# A nanobody against a Prunus GDSL esterase/lipase

A phenylalanine sits on a loop of our target, a GDSL esterase/lipase from Prunus, near a hydrophobic pocket lined by helices. Everything said here about binding comes from computed structures, and nothing has been measured.

Target (possibly one domain of the protein): MSSCDISKILLNYYCTAQLSYLQDFAVVTKFIIKQLAVDLERIYGLGVGKIAVTAIGPLGCLPRMTSFLSYQNCSEVANLVSIFHNQILRQKVEELNKETKKSSFVILDLYNASLSAIMLPKHHQGYSTLQINPLKPCCVGVSNEYSCGSVDESGAKKYTVCDKPKLSFFWDTIHPSQNGWHEVYSAIKSSLRQLYL

Starting nanobody: QVQLAESGGGLVQPGGSLRLSCSASGGTFLIDAVGWYRQAPGKQRELVASIGMSGSGGTNYADSVKGRFTISRDNVEKRVYLEMNNLKPEDTAVYYCNALVFFVDYWGQGTQVTVSS

This is the structural model for those sequences.
Amino acid sequence: MSSCDISKILLNYYCTAQLSYLQDFAVVTKFIIKQLAVDLERIYGLGVGKIAVTAIGPLGCLPRMTSFLSYQNCSEVANLVSIFHNQILRQKVEELNKETKKSSFVILDLYNASLSAIMLPKHHQGYSTLQINPLKPCCVGVSNEYSCGSVDESGAKKYTVCDKPKLSFFWDTIHPSQNGWHEVYSAIKSSLRQLYL
Amino acid sequence: QVQLAESGGGLVQPGGSLRLSCSASGGTFLIDAVGWYRQAPGKQRELVASIGMSGSGGTNYADSVKGRFTISRDNVEKRVYLEMNNLKPEDTAVYYCNALVFFVDYWGQGTQVTVSS
């Protein structure tokens, strides 16, 4: 079985396409954005006046992509896929806003918000995060066969949880922690305010 | 599809050396990382060594093989090598090549390494 079992809808679409060629990423991205634009037009046509459109985050920084090399660096290739996707998305949203002659569609820049939250040193309750690997998740399986939340046949836990979850950006291999989402929200909240203008 | 082929396994005496090779085919593709895993009878598959295929090409080794094994890459030939030196009987296993391509793991068929007198 393919080990691509990431649960996010958009990421799952990329994973299930089993993209292995650079040309395939471009074709799939344009297809995804075309389908998204059709859906956005439908939502707008139902009378929704302001619509938030989520850019994708830096997929190369997810622990699923970084654990292979001990969480040392983000995957440059996977981040280029994210950048290309978001570039095409921005072009399409600009087109849609021109067609409606309003700022009906607001992009939430999760890429830069998440990247900044992951990479910049922070102070929490007097602590600096300089000594914490920002790419390492708080909850990890004890081996390659186990993941966060796994138990064996006897019900014994086959995962560990870090000592200070409030300092981690990532909870598990693909999900931000509660703190991670708070930091991302703080970075995008001005964009969210545009939804009520 | 990415296709992986391992070679270089065999029978060797303790203290000997082997060089495993992993080749990738199936057209032009974006491999993030390649790793060598091994599985001994009755044991779970474990990571032995890994190498990034883009950028600086960072490496990672299991503690049990540090100083004895070296992973390297040839991006022109699209090959990854595992140089195994000072082999011990506990290194006996089927060795698998793994490639990570945008969240998807691809596996080779494996090559047997046996370290025995």
């Amino acid at each position: 079985m393919s080990s691509c079992d990431i649960s996010k809808i958009l990421l799952n679409y990329y994973c299930t396409a089993q993209l292995s060629y650079l040309q395939d990423f471009a074709v799939v991205t344009k297809f995804i954005i075309k389908q998204l634009a059709v859906d956005l037009e439908r939502i707008y046509g139902l009378g929704v006046g302001k619509i938030a459109v989520t850019a994708i985050g830096p997929l190369g920084c997810l622990p699923r992509m970084t654990s292979f090399l001990s969480y040392q660096n983000c995957s440059e290739v996977a981040n280029l896929v994210s950048i290309f996707h978001n570039q095409i998305l921005r072009q399409k949203v600009e087109e849609l806003n021109k067609e409606t002659k309003k700022s009906s569609f607001v992009i939430l820049d999760l890429y830069n918000a998440s990247l900044s939250a992951i990479m910049l040193p922070k102070h929490h309750q007097g602590y600096s995060t300089l000594q914490i690997n920002p790419l390492k998740p708080c909850c990890v399986g004890v081996s390659n066969e186990y993941s966060c939340g796994s138990v064996d046949e006897s019900g014994a836990k086959k995962y560990t949880v870090c000592d200070k979850p409030k300092l981690s950006f990532f909870w598990d291999t693909i999900h931000p922690s509660q703190n991670g989402w708070h930091e991302v929200y703080s970075a995008i909240k001005s964009s969210l305010r545009q939804l009520y203008l | 599809q990415v296709q992986l082929a391992e070679s270089g396994g065999g029978l060797v005496q303790p203290g000997g050396s082997l060089r495993l090779s992993c080749s990738a085919s199936g057209g032009t593709f974006l491999i993030d990382a390649v790793g060598w895993y091994r599985q001994a009878p009755g044991k779970q598959r474990e990571l032995v060594a890994s190498i990034g295929m883009s950028g600086s090409g960072g490496t990672n080794y299991a503690d049990s093989v540090k100083g004895r094994f070296t992973i390297s890459r040839d991006n022109v030939e699209k090959r990854v090598y595992l140089e195994m030196n000072n082999l011990k009987p506990e290194d006996t296993a089927v060795y698998y090549c793994n490639a990570l391509v945008f969240f998807v793991d691809y596996w080779g068929q494996g090559t047997q390494v046996t370290v025995s007198s």

Numbering runs sequentially along each chain and follows no antibody scheme. The phenylalanine is target F68, and the nanobody's CDR3 loop reaches into the pocket. Mutations are always in the binder. Each design is built on and compared with the current lead, initially the starting nanobody.

## CDR3 and the pocket

Design 1 changes G to H at position 35 in CDR1 and, in CDR3, L to F at 100, F to P at 102 and F to W at 103. G35 grazes target F68, L100 touches M65, and both phenylalanines fill the pocket. Is weaker binding expected?

Result: Yes, much weaker binding is predicted. The pose shifts, P102 and W103 miss target L11, and binder A33 and Y37 leave F68. Reshaping the pocket pair is a plausible cause.

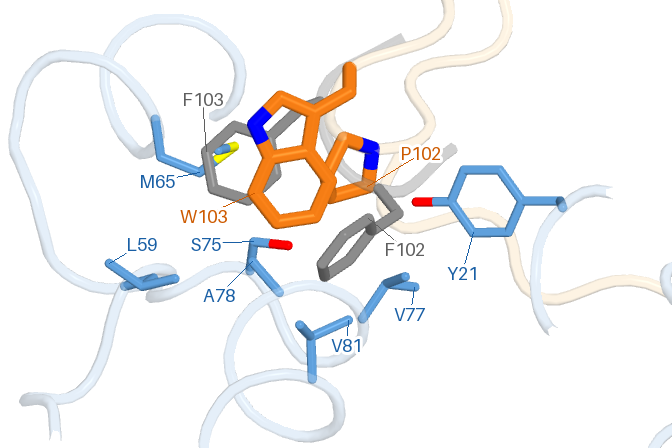
F to P at 102 and F to W at 103 near target Y21, L59 and M65 (blue), with old side chains (gray) laid onto the new pose and new ones in orange. Here and below, any dashes link polar atoms that lie close in one sampled model; only those that persist from model to model count as bonds in the text.

Design 2 changes only F to I at position 103, where the ring touches target I6, L11, C15, L59, L62, R64 and M65. Is predicted binding up, down or flat?

Result: Far down. Isoleucine keeps the backbone hydrogen bond to R64 but loses L59 and L62. Being hydrophobic is apparently insufficient without the ring's reach.

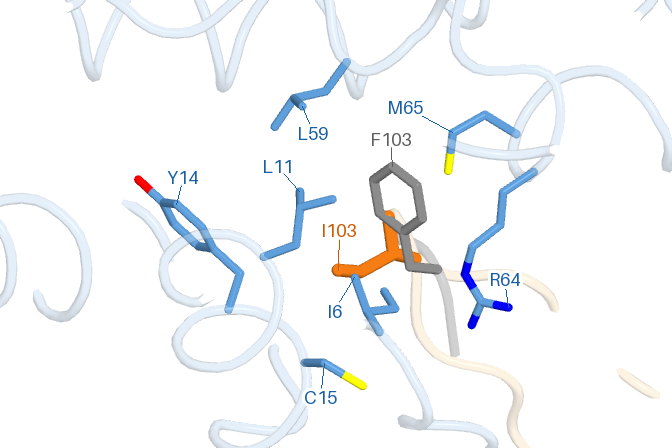
F to I at 103, with target L11, L59, R64 and M65.

Design 3 changes T to W at position 28, which brushes target S20 and Y21, and V to H at 104, which brushes S2 to C4, C15 and R64. Should we expect improvement?

Result: No, expect a steep decline. No reliable pose emerges, so contacts cannot explain it.

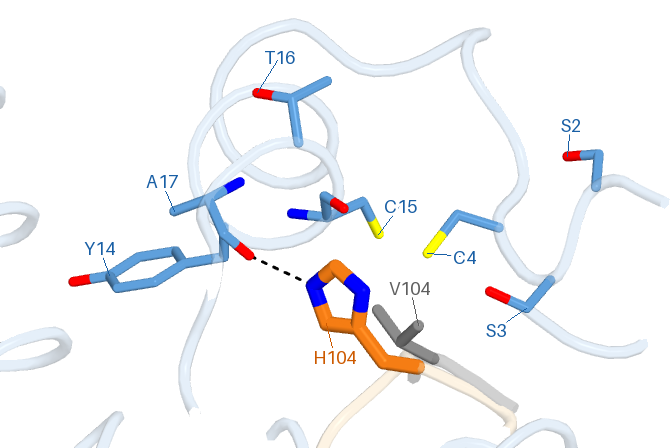
V to H at 104, with target S2, S3, C4 and C15.

Design 4 changes L to V at position 30, S to Y at 50, N to G at 98 and F to I at 102. L30 touches target F25 and V77, S50 and N98 touch F68, and F102 occupies the pocket. True or false: predicted binding strengthens.

Result: False; the prediction is essentially unchanged. In a shifted pose, I102 meets target S20, F25 and V77, while Y50 packs against L69 and hydrogen-bonds to N73. Gains may offset losses.

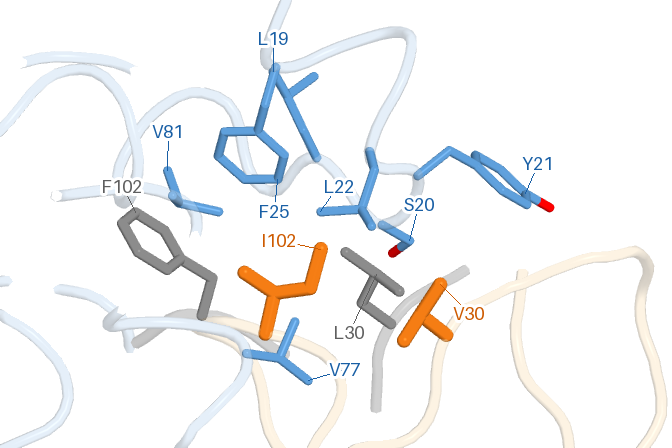
F to I at 102 and L to V at 30, with target S20, L22, F25 and V77.

Design 5 changes T to G at position 28, L to R at 100, F to W at 103 and V to A at 104. T28 and V104 make glancing contacts, while L100 and F103 share target M65. Is weaker binding expected?

Result: Yes, a decline is predicted. R100 hydrogen-bonds to the backbone of target R64 but brings two positive charges together, and W103 loses L11, L59 and M65. Either could hurt.

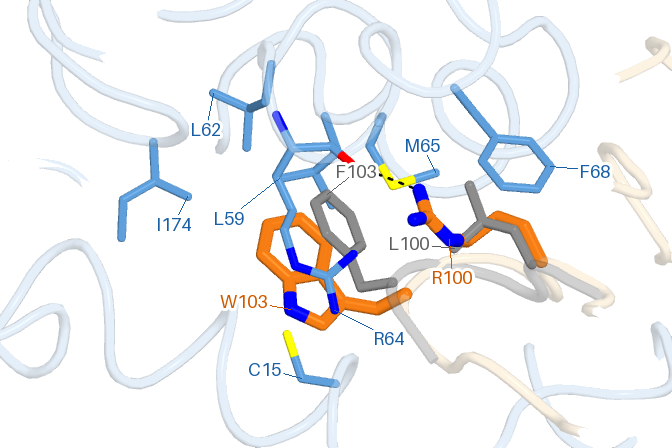
L to R at 100 and F to W at 103, with target L62, R64, M65 and I174.

## Around the F68 loop

Design 6 changes G to I at position 58 in CDR2, which grazes target L69, and N to L at 98, which rests on F68. Is predicted binding up, down or flat?

Result: Up, and both mutations enter the current lead. I58 packs against target Q72 and N73. L98 stays on F68, now joined by binder L47 and L100. A more hydrophobic surround probably suits that ring, though neither mutation is tested alone.

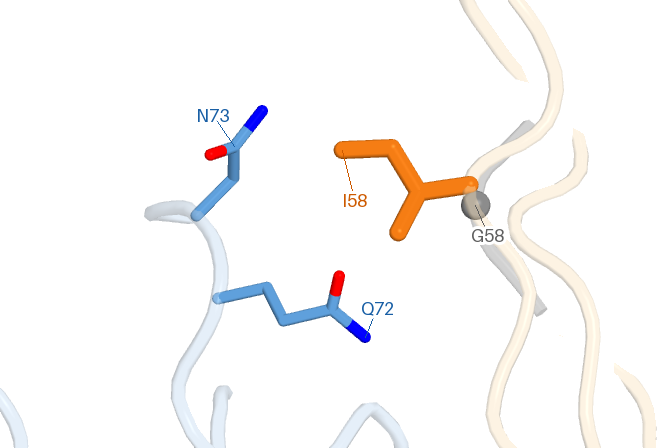
G to I at 58, with target Q72 and N73.

Design 7 changes V to M at position 34, a CDR1 residue in faint contact with target F68. Should we expect improvement?

Result: Yes, improvement is expected, and M34 joins the current lead. Its own contact stays faint, but binder N60 gains a hydrogen bond to the F68 backbone and V101 meets S20. The effect may be indirect, through how the loops settle.

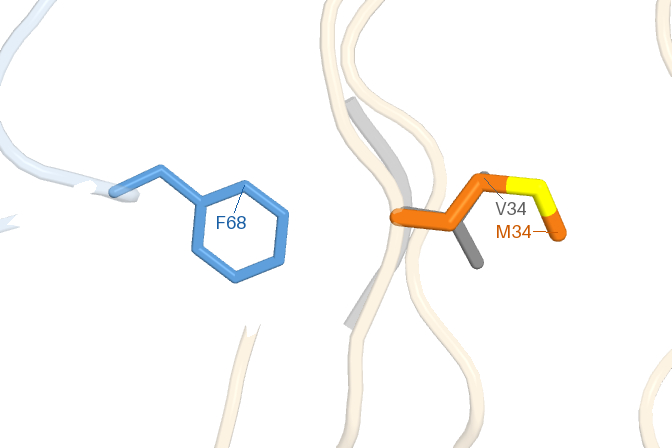
V to M at 34, with target F68.

## CDR1 and its neighbors

Design 8 changes G to D at position 26, G to Y at 27, D to K at 32 and V to G at 101. G26 grazes target Y21, and the G27 backbone hydrogen-bonds to it. D32 touches M65 and hydrogen-bonds to S75, and V101 touches S20. True or false: predicted binding strengthens.

Result: False; it is predicted to be far weaker. The pose is too uncertain to trace this to the charge reversal or any other mutation.

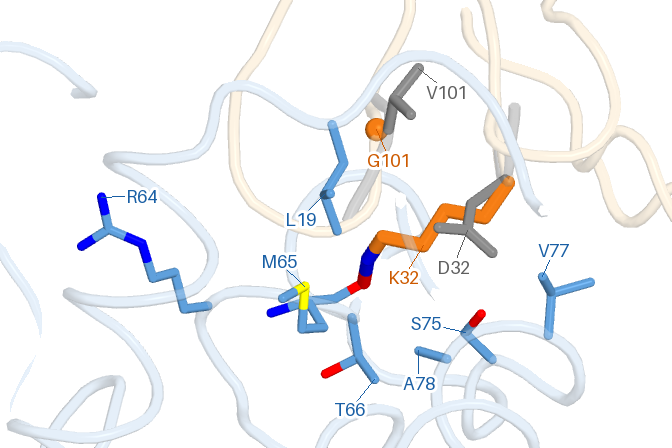
D to K at 32 and V to G at 101, with target R64, M65 and S75.

Design 9 changes G to P at position 27, S to I at 54, T to R at 59 and F to R at 103. The G27 and T59 backbones hydrogen-bond to target Y21 and Q72 respectively, S54 skims V77, and F103 sits in the pocket. Is weaker binding expected?

Result: Yes, far weaker binding is predicted, with no dependable pose. A positive charge in a hydrophobic pocket beside target R64 is one suspect.

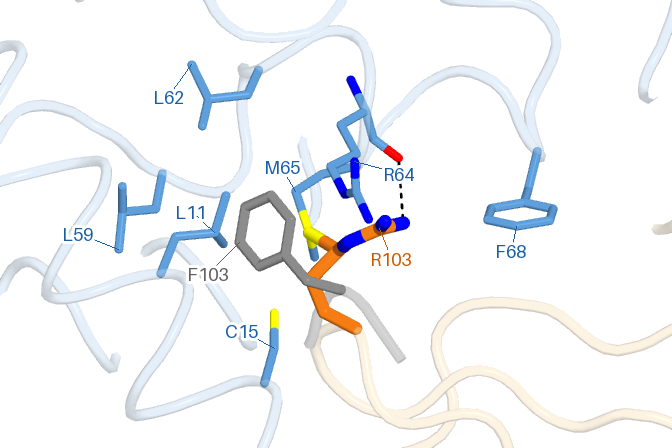
F to R at 103, with target L11, L59, L62 and R64.

Design 10 changes D to W at position 32, which contacts target M65 and S75, and I to T at 58, which contacts Q72 and N73. Is predicted binding up, down or flat?

Result: Sharply down. T58 still touches the loop, at L69 and Q72, but W32 finds no stable partner and binder L30 leaves S20, F25 and V77. The bulky ring may displace CDR1.

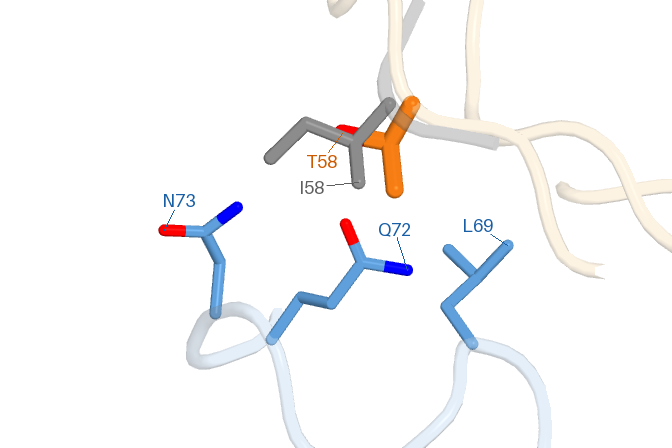
I to T at 58, with target L69, Q72 and N73.

Design 11 changes G to Y at position 26, F to W at 29, L to G at 30 and G to N at 52. L30 packs against target S20, Y21, F25 and V77, while the others lightly touch Y21, L22 and L69, respectively. Should we expect improvement?

Result: No, expect no meaningful change. W29 packs against L22 and V77, perhaps standing in for the missing leucine, and N52 meets L69.

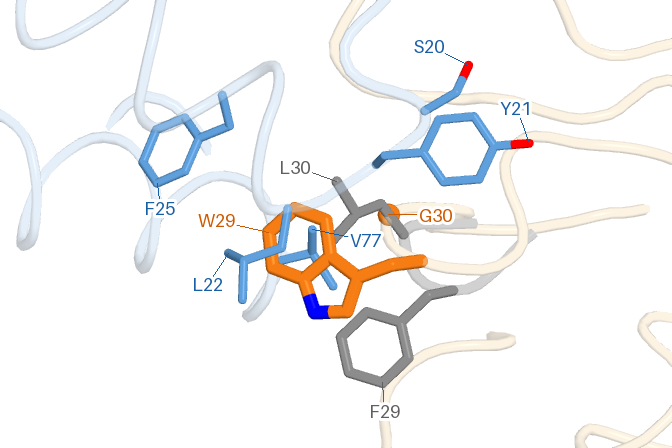
F to W at 29 and L to G at 30, with target L22, F25 and V77.

## The tip of CDR3

Design 12 changes F to L at position 102, which touches target L11, Y14, F25, L59, A78 and V81, and D to E at 105, which forms a salt bridge with R64. True or false: predicted binding strengthens.

Result: False; it is predicted to weaken. L102 keeps A78 and V81 but trades the rest for L19 and V77. E105 keeps the charge yet loses the bridge, suggesting that length matters. Either loss could contribute.

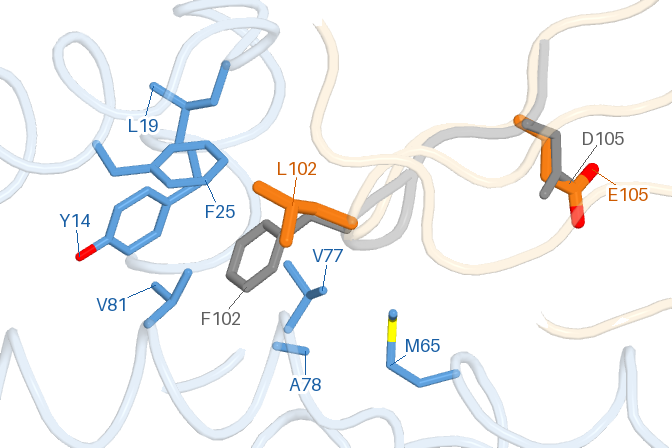
F to L at 102 and D to E at 105, with target Y14, L19, A78 and V81.

Design 13 changes S to A at position 50, I to F at 51, F to L at 102 and F to G at 103. S50 hydrogen-bonds to the target F68 backbone, I51 grazes L69, and the phenylalanines fill the pocket. Is weaker binding expected?

Result: Yes, weaker binding is predicted. A50 cannot make the hydrogen bond, L102 packs only against C15, A78 and V81, and G103 has no side chain to offer. The pocket is probably underfilled.

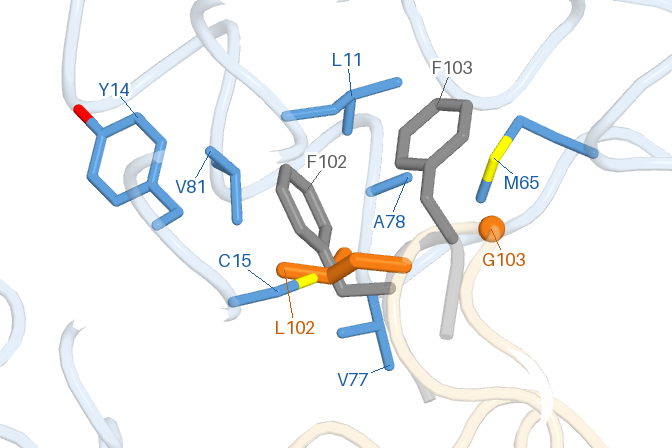
F to L at 102 and F to G at 103, with target L11, Y14, M65 and V81.

Design 14 changes F to P at position 102 and F to L at 103, whose rings both reach target L11 and L59. Is predicted binding up, down or flat?

Result: Down. P102 touches V77 and A78, and L103 touches L11 and Y14. Neither reaches L59, and the backbone hydrogen bond to R64 disappears, again suggesting a poorer fit.

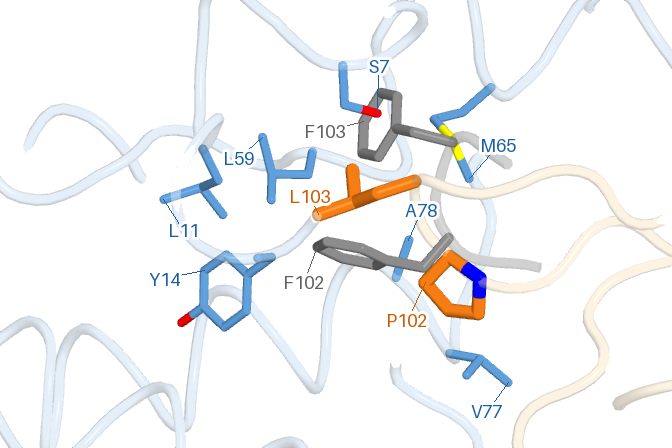
F to P at 102 and F to L at 103, with target L11, Y14, V77 and A78.

## The CDR2 and CDR1 flanks

Design 15 changes G to R at position 52, which only skims target L69. Should we expect improvement?

Result: No, expect about the same binding. R52 packs against L69 and S75 and hydrogen-bonds to N73. The cost of immobilizing and dehydrating a long, charged side chain may cancel these gains.

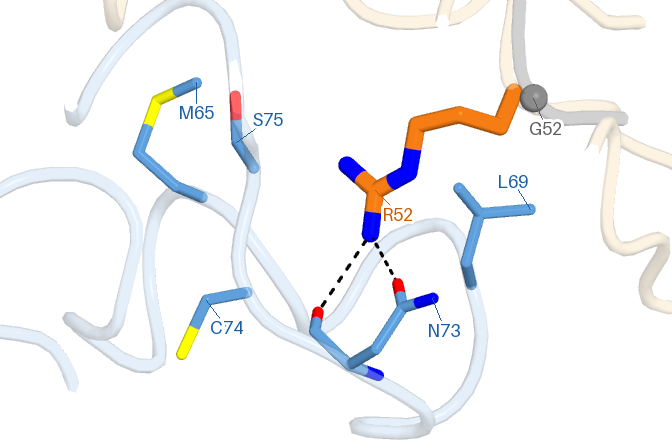
G to R at 52, with target L69, N73 and S75.

Design 16 changes L to D at position 30, which lies against target S20, Y21, F25 and V77. True or false: predicted binding strengthens.

Result: False; it is predicted to weaken. D30 retains only V77. Valine and glycine are tolerated here alongside other mutations, so the likely trouble is a charge on a hydrophobic patch, or lost packing that nothing replaces.

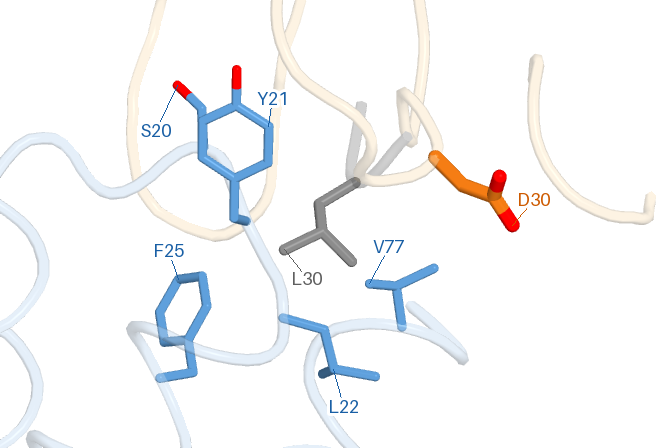
L to D at 30, with target Y21, F25 and V77.

Design 17 changes G to A at position 26, I to L at 31, G to R at 52 and G to P at 55. G26 and G52 graze target Y21 and L69 respectively, and the others have no lasting contact. Is weaker binding expected?

Result: No; better binding is predicted, and all four mutations are kept. R52 hydrogen-bonds to the backbones of target M65 and N73, and binder F29 gains Y21. Since R52 alone makes no clear difference, its companions seem to matter. They make little or no contact, but alanine and proline may stiffen the loops.

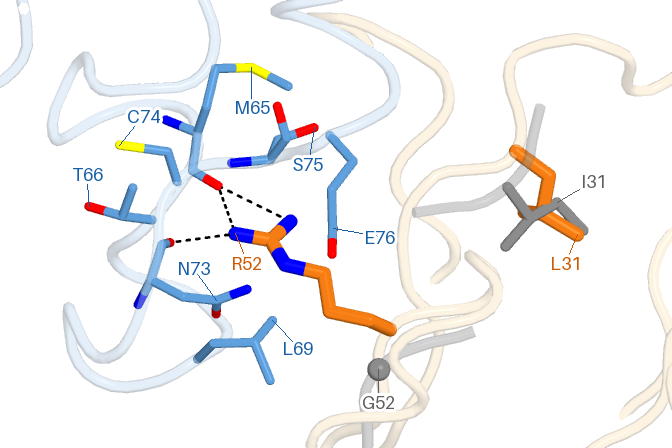
G to R at 52 and I to L at 31, with target M65, L69, N73 and S75.

## What this target wants

Design 17 is the best overall, predicted to bind far better than the start, with a confidently modelled interface. It carries A26, L31, M34, R52, P55, I58 and L98.

Final nanobody: QVQLAESGGGLVQPGGSLRLSCSASAGTFLLDAMGWYRQAPGKQRELVASIRMSPSGITNYADSVKGRFTISRDNVEKRVYLEMNNLKPEDTAVYYCLALVFFVDYWGQGTQVTVSS

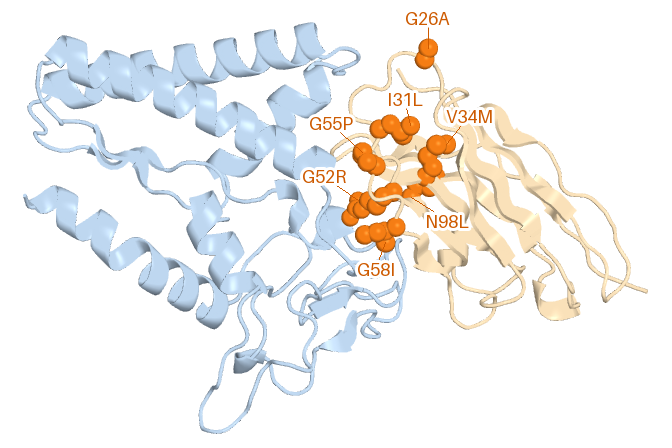
The final complex, with the target pale blue, the binder pale orange and the mutated side chains as orange spheres.

The predictions favor phenylalanines at binder positions 102 and 103 to fill the pocket. Position 103 has the stronger evidence: every design replacing it fares worse, whereas isoleucine at 102 is tolerated amid other mutations.

They also favor surrounding target F68 with binder A33, Y37, L47 and L98, with S50 and N60 hydrogen-bonding to its backbone. Binder R52 and I58 cover the neighboring loop, and M34 seems to help indirectly. Hydrophobic side chains at 29 and 30 suit the patch around target F25 and V77. Aspartates at 32 and 105 supply a hydrogen bond to S75 and a salt bridge to R64.

The predictions argue against shrinking or enlarging binder position 103 and against a negative charge at 30. Less certainly, since other mutations accompany them, they discourage positive charges near target R64 and a bulky or positive side chain at binder position 32.